# Fitting a nanobody to the strands of a BFN domain

A leucine on a beta strand sat at the center of the site, flanked by small hydrophobic residues, with an arginine and a pair of glutamates off to one side. The target was a BFN domain-containing protein from a Candidatus Rokubacteria bacterium, and the binder was a nanobody of 118 residues.

Target sequence: MDAPVSSKAAPAKMVHFLADLLTELRVPGTLVAVEVEDASYRVTLALAERGLAVYPLSAWDVSRSLRGDPAAREALGRTLARLVAGTAG

Starting nanobody: QVQLVESGGGLVQPGGSLRLSCVASGFSDSNYVDNWFRQAPGKEREFVAGVLSGGGIEYYADSVKGRFTVSRDDAKNTVYLQMNSLKPEDTGVYYCKRYWIFRFDHLWGQGTQVTVSS

Folding the sequences together gives this model.
């Protein structure tokens, strides 16, 4: 049995940033939580037909988006859309 | 062999309560999300409630908020759905689904029937 991944709630500013980004990029679902663990963010979404799901994002991808790089923000949005589509099954 | 087995369904009058269990066996991964879904005859399967492994993060469909509570006992590898103030529209087959966060893999249980009828 693998040990649980250790994580903690992300700061409110980060949660708001990711919520706005998800809305701007039209990523489906409702943002439920953002957690931080080492070099990654865990984004929990509620998807109407698939339920609660968690998507890990690298801190590198998020950090470029935070710095306002438009290409990085768009790439992060495409990554999230692809991951969500992949769990649609 | 990995399995999810639901139990606890039954016939109950409106306003009543039931507690569903979903027991997972054969699993070794501790990074997953458990979701409850339900399906009434002739309708699409719909999300009811979900919870992450380790607890702490829960989410509920609007139609069940305040009436249903999802919980888990990690030592027993079991997820529960406590259903209170049941209504006829809660009738359906209730399924648990486990999604493994880092493996992009999932499993459905076989379902348990809940019937709310006066």
């Amino acid at each position: 049995m693998d040990a649980p991944v250790s994580s903690k709630a992300a700061p409110a500013k980060m949660v708001h940033f990711l919520a706005d980004l998800l809305t701007e990029l039209r990523v489906p679902g409702t943002l439920v939580a953002v957690e931080v663990e080492d070099a990654s963010y865990r984004v929990t979404l509620a998807l109407a037909e698939r339920g609660l799901a968690v998507y890990p994002l690298s801190a590198w991808d998020v950090s470029r988006s935070l710095r306002g790089d438009p290409a990085a923000r768009e790439a992060l949005g495409r990554t999230l859309a692809r991951l969500v589509a992949g769990t649609a099954g | 062999q990995v399995q999810l087995v639901e139990s606890g369904g039954g016939l109950v009058q409106p306003g009543g309560s039931l507690r569903l269990s979903c027991v997972a066996s054969g699993f070794s991964d501790s990074n997953y999300v458990d979701n409850w879904f339900r399906q009434a005859p002739g309708k699409e399967r719909e999300f009811v409630a979900g919870v992450l492994s380790g607890g702490g993060i829960e989410y509920y469909a609007d139609s069940v908020k305040g009436r249903f509570t999802v919980s888990r006992d990690d030592a027993k590898n079991t997820v529960y759905l406590q259903m209170n103030s049941l209504k006829p529209e809660d009738t359906g087959v209730y399924y648990c689904k486990r999604y493994w966060i880092f493996r992009f893999d999932h499993l459905w249980g076989q379902g348990t029937q809940v019937t709310v009828s006066s």

Every structure and binding effect here was predicted by evaluating modelled interfaces, and none was measured. Residues are numbered sequentially along each chain, without an antibody numbering scheme. Each step mutated the best design so far, called the parent sequence.

That central leucine was the target's Leu52. At the start, the nanobody surrounded it with Val33 and Asn35 from CDR1 and its own Leu52 and Tyr59 from CDR2, while CDR3 reached toward the target's C-terminal end.

## The central patch and its rim

Step 1 changed leucine 52 to methionine and tyrosine 59 to methionine, and predicted affinity fell sharply. The binder's Leu52 had rested on target Leu52 and Val54, and Tyr59 on target Val32, Ala46 and Leu52. No reliable pose emerged for the variant. Flexible chains may have fitted this patch less well than a branch and a ring.

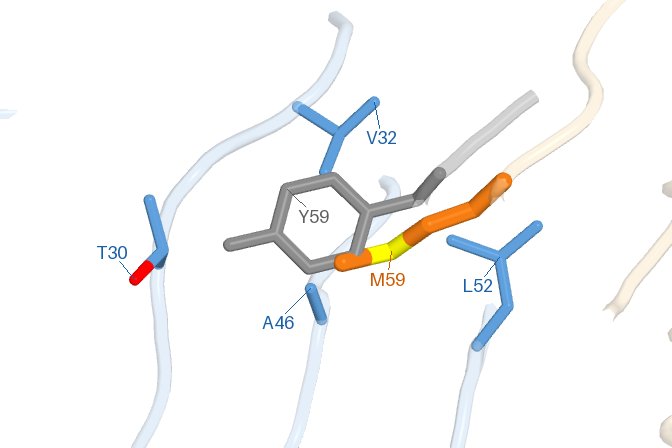
Tyrosine 59 to methionine near target Val32, Ala46 and Leu52, with the old side chain gray, the new one orange and target residues blue. Here and below, any dashes link polar atoms that lie close in one sampled model; the text counts only contacts that most of the models share.

Step 2 combined serine 30 to aspartate, glycine 54 to arginine, tyrosine 99 to phenylalanine and phenylalanine 104 to glutamine. Carrying these, the binder was predicted to attach more firmly. In CDR2, Arg54 gained a salt bridge to target Glu37, despite lying near the like charge of target Arg42. In CDR3, Gln104 met target Leu83 where phenylalanine had met Gly86, and Phe99 kept the contact with target Thr87. Asp30 had no steady partner. The pose also shifted, so no single mutation could take the credit. All four were carried forward.

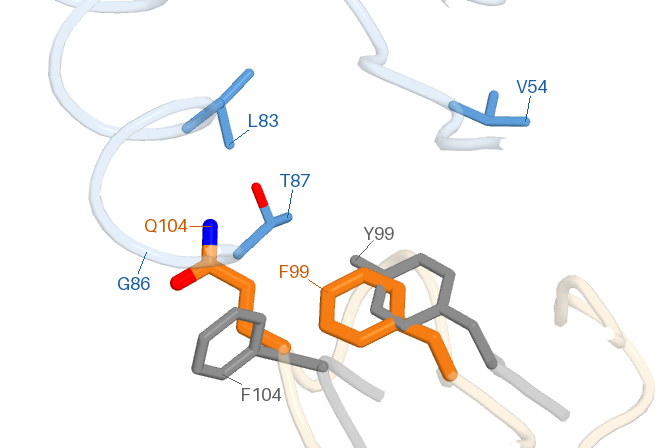
Phenylalanine 104 to glutamine and tyrosine 99 to phenylalanine, with target Val54, Leu83, Gly86 and Thr87.

In step 3, asparagine 35 to aspartate greatly lowered affinity in silico. Asn35 had lain against target Gly51 and Leu52 and hydrogen-bonded to the Leu52 backbone. The variant could not be placed confidently. Aspartate has nearly the same shape, but it cannot donate a hydrogen bond, and its charge was probably costly to bury.

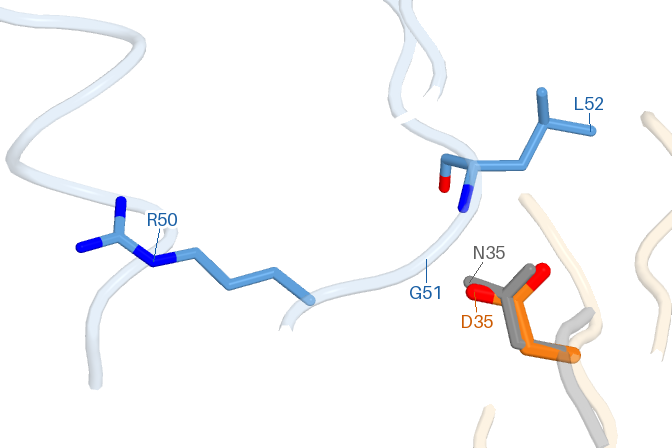
Asparagine 35 to aspartate, overlaid on the earlier pose, with target Arg50, Gly51 and Leu52.

Step 4, isoleucine 101 to valine, gave a variant predicted to bind more avidly than its parent. Both side chains touched target Val54 and Pro56. Elsewhere, the binder's Lys97 gained a hydrogen bond to the target's Arg50 backbone, Phe37 reached target Glu49 and Phe99 reached target Ala53, while Phe102 left target Pro56. The smaller residue may have let CDR3 settle differently. Val101 stayed.

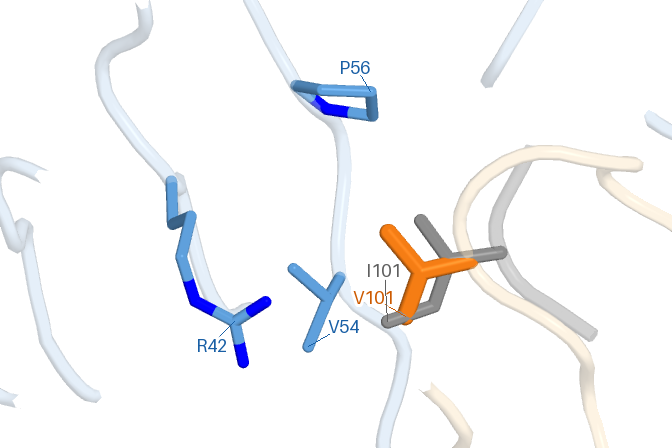
Isoleucine 101 to valine, with target Arg42, Val54 and Pro56.

Step 5 brought asparagine 31 to glutamate, valine 33 to phenylalanine, glycine 50 to arginine and leucine 52 to valine. The complex was predicted to be much looser, and it had no dependable pose. In the parent, Asn31 hydrogen-bonded to target Arg42, and the other three lay at or near target Leu52. Adding a ring and an arginine there could have crowded the center.

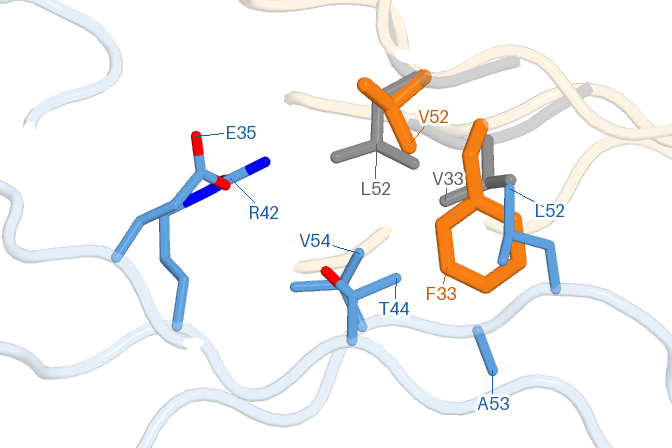
Valine 33 to phenylalanine and leucine 52 to valine, overlaid on the earlier pose, with target Leu52, Ala53 and Val54.

Step 6 changed tyrosine 59 to leucine, phenylalanine 99 to methionine, glutamine 104 to serine and histidine 106 to alanine. Judged against the parent, the predicted hold was far looser. Leu59 fell short of target Val32, although Met99 still touched target Ala53. Ser104 lost glutamine's hydrogen bond to the target's Val54 backbone and its packing on Tyr55 and Leu83. Ala106 lost histidine's hold on target Gly89. Shortening several side chains apparently thinned both ends of the interface.

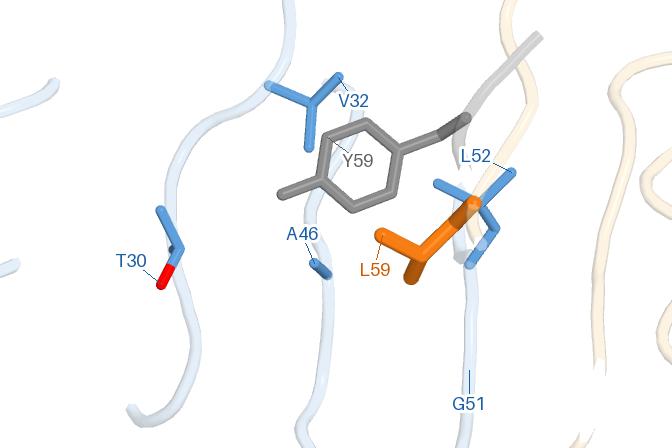
Tyrosine 59 to leucine, with target Val32, Ala46 and Leu52.

## The contacts of CDR1 and CDR2

Step 7 changed tyrosine 59 to tryptophan, which lowered predicted affinity. The larger ring kept tyrosine's partners and added target Thr30. However, the binder's Phe37 left target Glu49 and Gly51, and the Lys97 hydrogen bond disappeared. The extra bulk may have nudged the nanobody out of position.

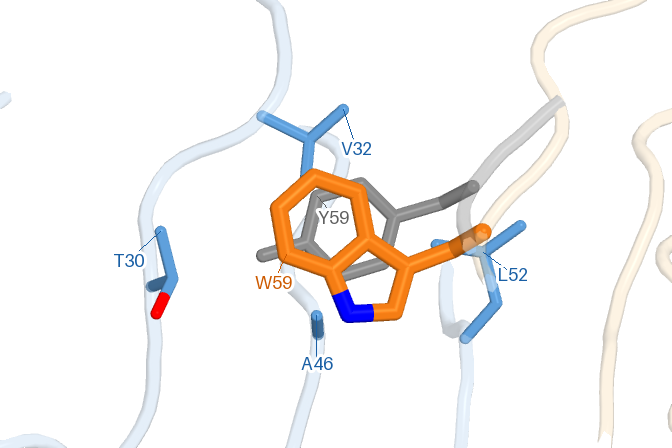
Tyrosine 59 to tryptophan, with target Thr30, Val32, Ala46 and Leu52.

Carrying asparagine 31 to glutamate in step 8, the binder was expected to attach about as firmly as before. A hydrogen bond to target Arg42 became a salt bridge, and Phe102 gained packing, but the Lys97 bond and Phe37's contact with target Glu49 were lost. These changes may have cancelled out, and the parent was kept. Glu31 alone evidently did not explain step 5.

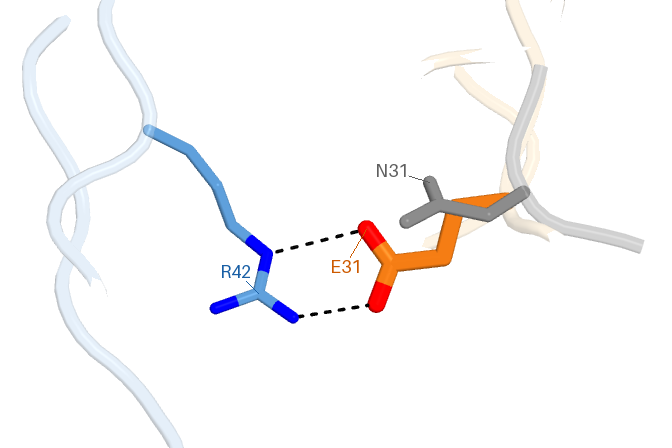
Asparagine 31 to glutamate, with target Arg42.

Step 9 combined asparagine 35 to glutamine, leucine 52 to methionine, tyrosine 59 to asparagine and histidine 106 to tyrosine. In silico, affinity dropped steeply. Three of the original residues had touched target Leu52, and His106 had held target Gly89. With no convincing pose, the cause could not be narrowed down.

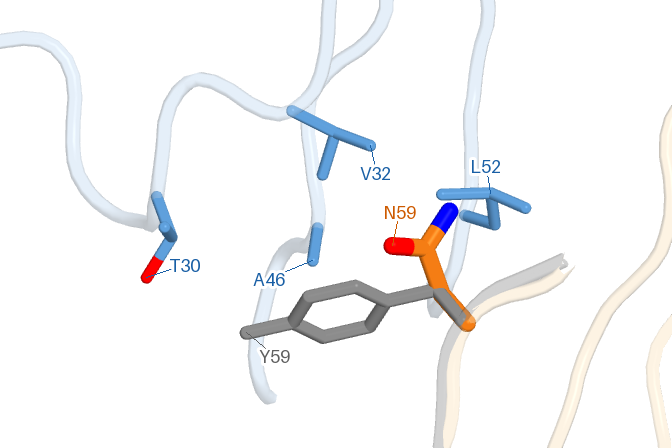
Tyrosine 59 to asparagine, overlaid on the earlier pose, with target Val32, Ala46 and Leu52.

Step 10 tried asparagine 35 to aspartate on the current parent, and the variant was expected to bind far less avidly. As in step 3, replacing the amide that bonded to the target's Leu52 backbone left no reliable pose.

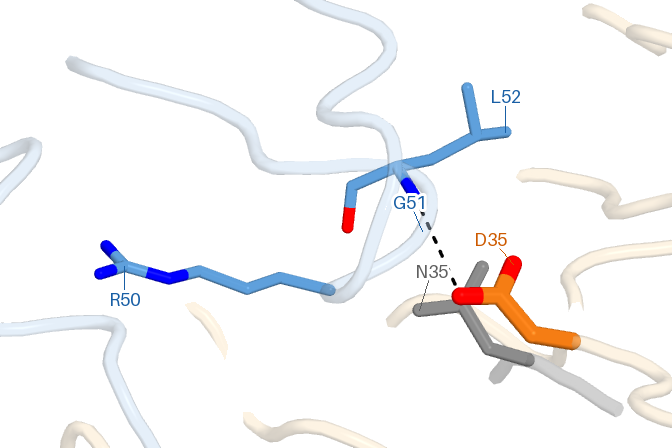
Asparagine 35 to aspartate, with target Arg50, Gly51 and Leu52.

With tyrosine 59 to leucine alone in step 11, the modelled complex was looser. Leucine kept target Ala46 and Leu52 but missed Val32. The binder's Ile57 picked up that contact, yet Phe37 and Lys97 lost the same partners as with tryptophan. The milder decline suggested that the CDR3 mutations had contributed in step 6.

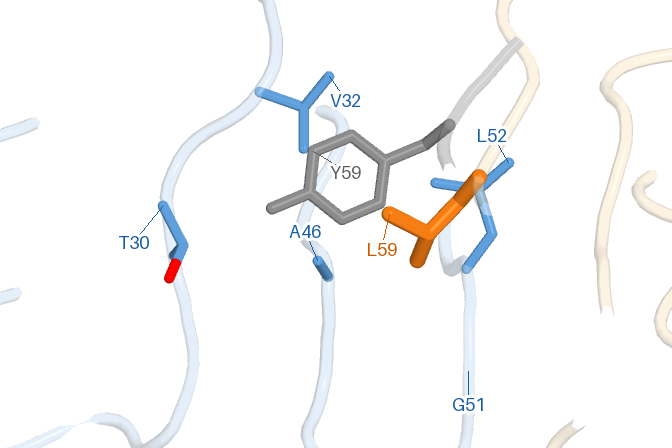
Tyrosine 59 to leucine, with target Val32, Ala46, Gly51 and Leu52.

In step 12, asparagine 35 to leucine made the predicted hold far looser than the parent's, with no trustworthy pose. Leucine is close to asparagine in size but cannot hydrogen-bond to the target's backbone. Hydrophobic packing alone seemed insufficient here.

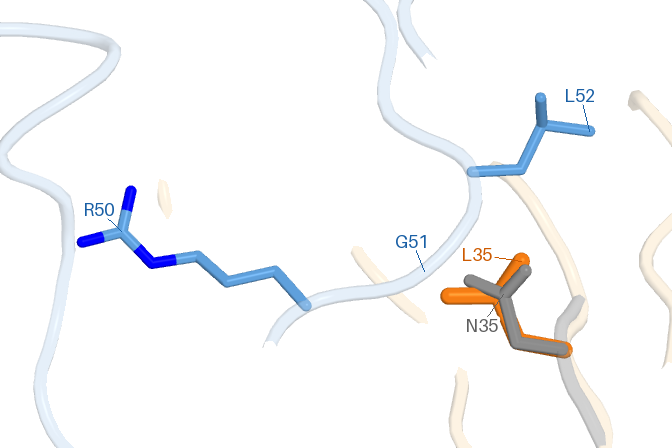
Asparagine 35 to leucine, overlaid on the earlier pose, with target Arg50, Gly51 and Leu52.

Step 13 paired asparagine 31 to aspartate with leucine 52 to threonine, and predicted affinity rose. Asp31 formed a salt bridge with target Arg42. Thr52 only grazed target Thr44, Leu52 and Val54, but its neighbors gained packing: Val33 on target Ala53, Arg54 on target Arg42 and Ile57 on target Ala33. A smaller residue may have let the loops close in. Since glutamate's salt bridge had brought no gain, charge alone was a doubtful explanation. Both mutations entered the parent sequence.

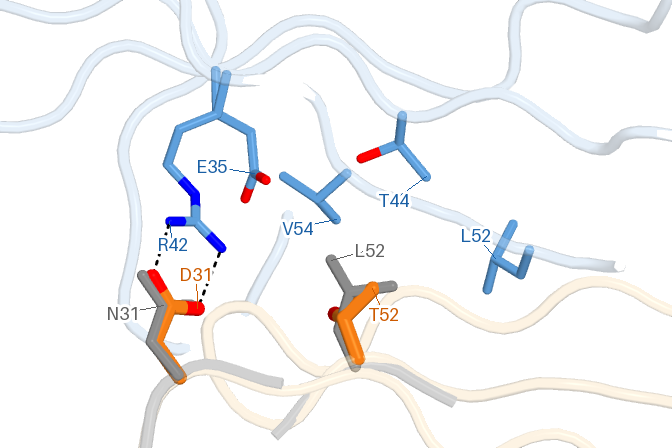
Leucine 52 to threonine and asparagine 31 to aspartate, with target Arg42, Thr44, Leu52 and Val54.

Carrying isoleucine 57 to leucine and tyrosine 59 to tryptophan in step 14, the binder was predicted to attach less firmly. Position 57 traded target Ala33 and Glu35 for Thr44, and tryptophan again reached target Thr30. The binder's Lys97 and His106 lost hydrogen bonds to the backbone of target Arg50 and Ala88. Tryptophan had been unfavorable alone, so leucine's share was unclear.

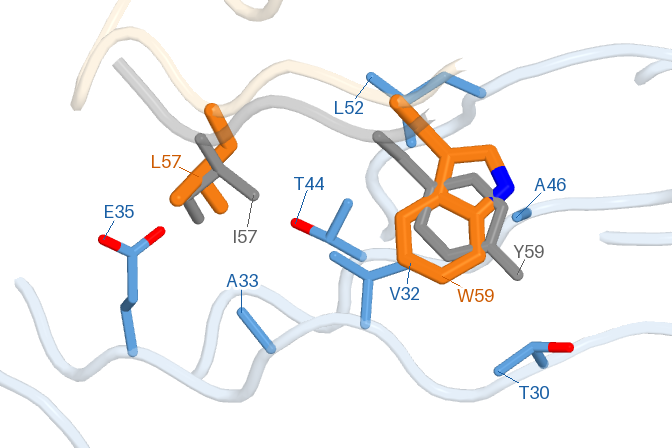
Tyrosine 59 to tryptophan and isoleucine 57 to leucine, with target Thr30, Val32, Ala33, Glu35 and Thr44.

Step 15, isoleucine 57 to lysine with tyrosine 59 to methionine, lowered affinity in silico. Lys57 lay on target Val32 and Ala33 without forming a salt bridge to Glu35. Met59 exchanged target Val32 for Gly51, and the same Lys97 and His106 bonds vanished. The flexible pair seemed to seat CDR2 less well.

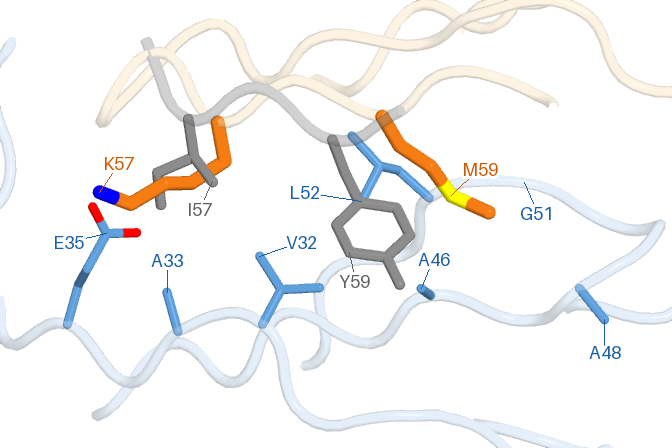
Tyrosine 59 to methionine and isoleucine 57 to lysine, with target Val32, Ala33, Glu35 and Gly51.

## Along the target's backbone

Step 16's asparagine 35 to serine variant was predicted to bind less avidly than the parent. Serine kept the hydrogen bond to the target's Leu52 backbone but lost the packing on Gly51 and Leu52. Its decline was milder than with aspartate or leucine, suggesting that the bond held the pose while asparagine's size improved the fit.

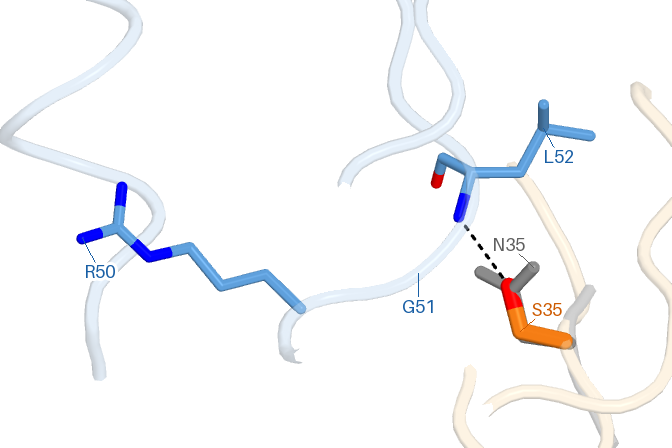
Asparagine 35 to serine, with target Arg50, Gly51 and Leu52.

With aspartate 31 to asparagine and glutamine 104 to glycine in step 17, the complex was expected to be looser. The salt bridge to target Arg42 reverted to a hydrogen bond. Glycine gave up the bond to the target's Val54 backbone and the packing on Tyr55 and Leu83. Either loss could have mattered.

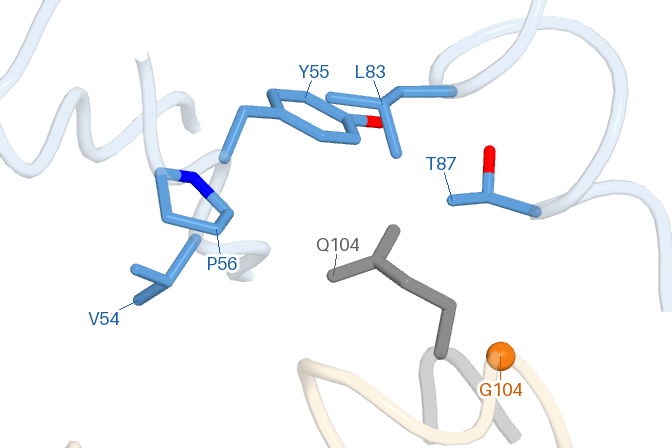
Glutamine 104 to glycine, with target Val54, Tyr55 and Leu83.

In step 18, asparagine 35 to tyrosine left the predicted hold much looser than the parent's, and no pose was dependable. Tyrosine can donate a hydrogen bond, but its ring was probably too large for the space beside target Gly51 and Leu52.

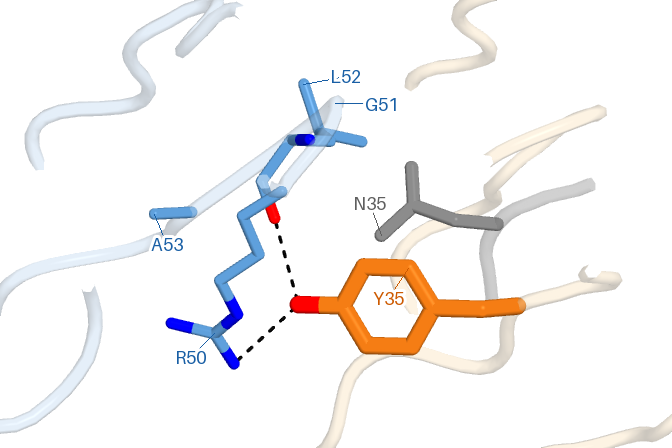
Asparagine 35 to tyrosine, with target Gly51, Leu52 and Ala53.

Step 19 changed asparagine 35 to methionine and threonine 52 to methionine, and predicted affinity plunged. The variant had no credible pose. It removed the side chain that bonded to the target's Leu52 backbone and added bulk where threonine had only brushed the surface.

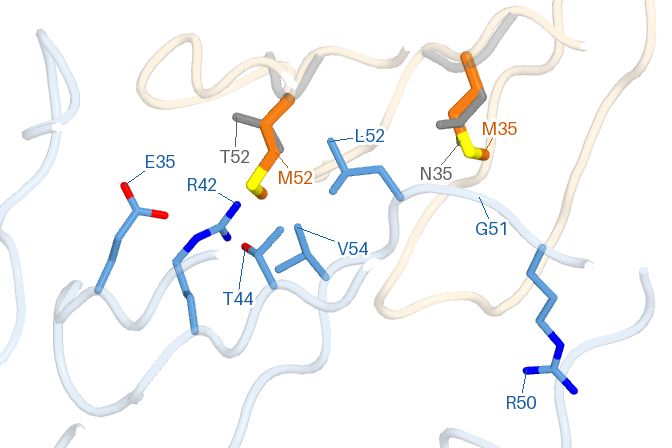
Asparagine 35 to methionine and threonine 52 to methionine, overlaid on the earlier pose, with target Thr44, Gly51, Leu52 and Val54.

## The whole interface

The best design came from step 13 and carried Asp30, Asp31, Thr52, Arg54, Phe99, Val101 and Gln104. It was predicted to bind far better than the starting nanobody, with moderate confidence in the modelled interface.

Final nanobody: QVQLVESGGGLVQPGGSLRLSCVASGFSDDDYVDNWFRQAPGKEREFVAGVTSRGGIEYYADSVKGRFTVSRDDAKNTVYLQMNSLKPEDTGVYYCKRFWVFRQDHLWGQGTQVTVSS

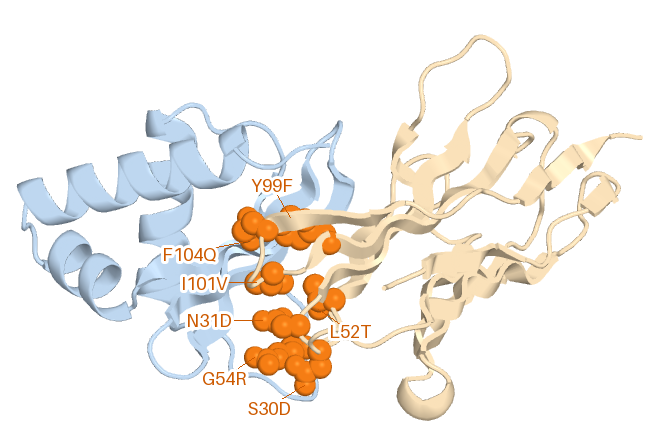
The final complex, with the target pale blue, the binder pale orange and side chains that differ from the start as orange spheres.

The predictions favored a close fit around target Leu52. The clearest preference was for Asn35, a compact, neutral amide that both packed and bonded to the backbone. Tyr59 covered target Val32, Ala46 and Leu52 better than the larger tryptophan or shorter leucine. The small Val101 suited target Val54 and Pro56, while Val33 and Ile57 supplied further packing.

Other preferences rested on combined mutations and were less certain. They included a small residue at binder position 52, Asp31 facing target Arg42, Arg54 facing target Glu37, and Gln104 reaching the target's Val54 backbone. Lys97 and His106 added backbone bonds that less favorable variants often lost.

The predictions argued against charge, bulk or a purely hydrophobic residue at position 35, and against replacing Tyr59. They also disfavored every combination that put methionine at position 52 or stripped back the side chain at 104.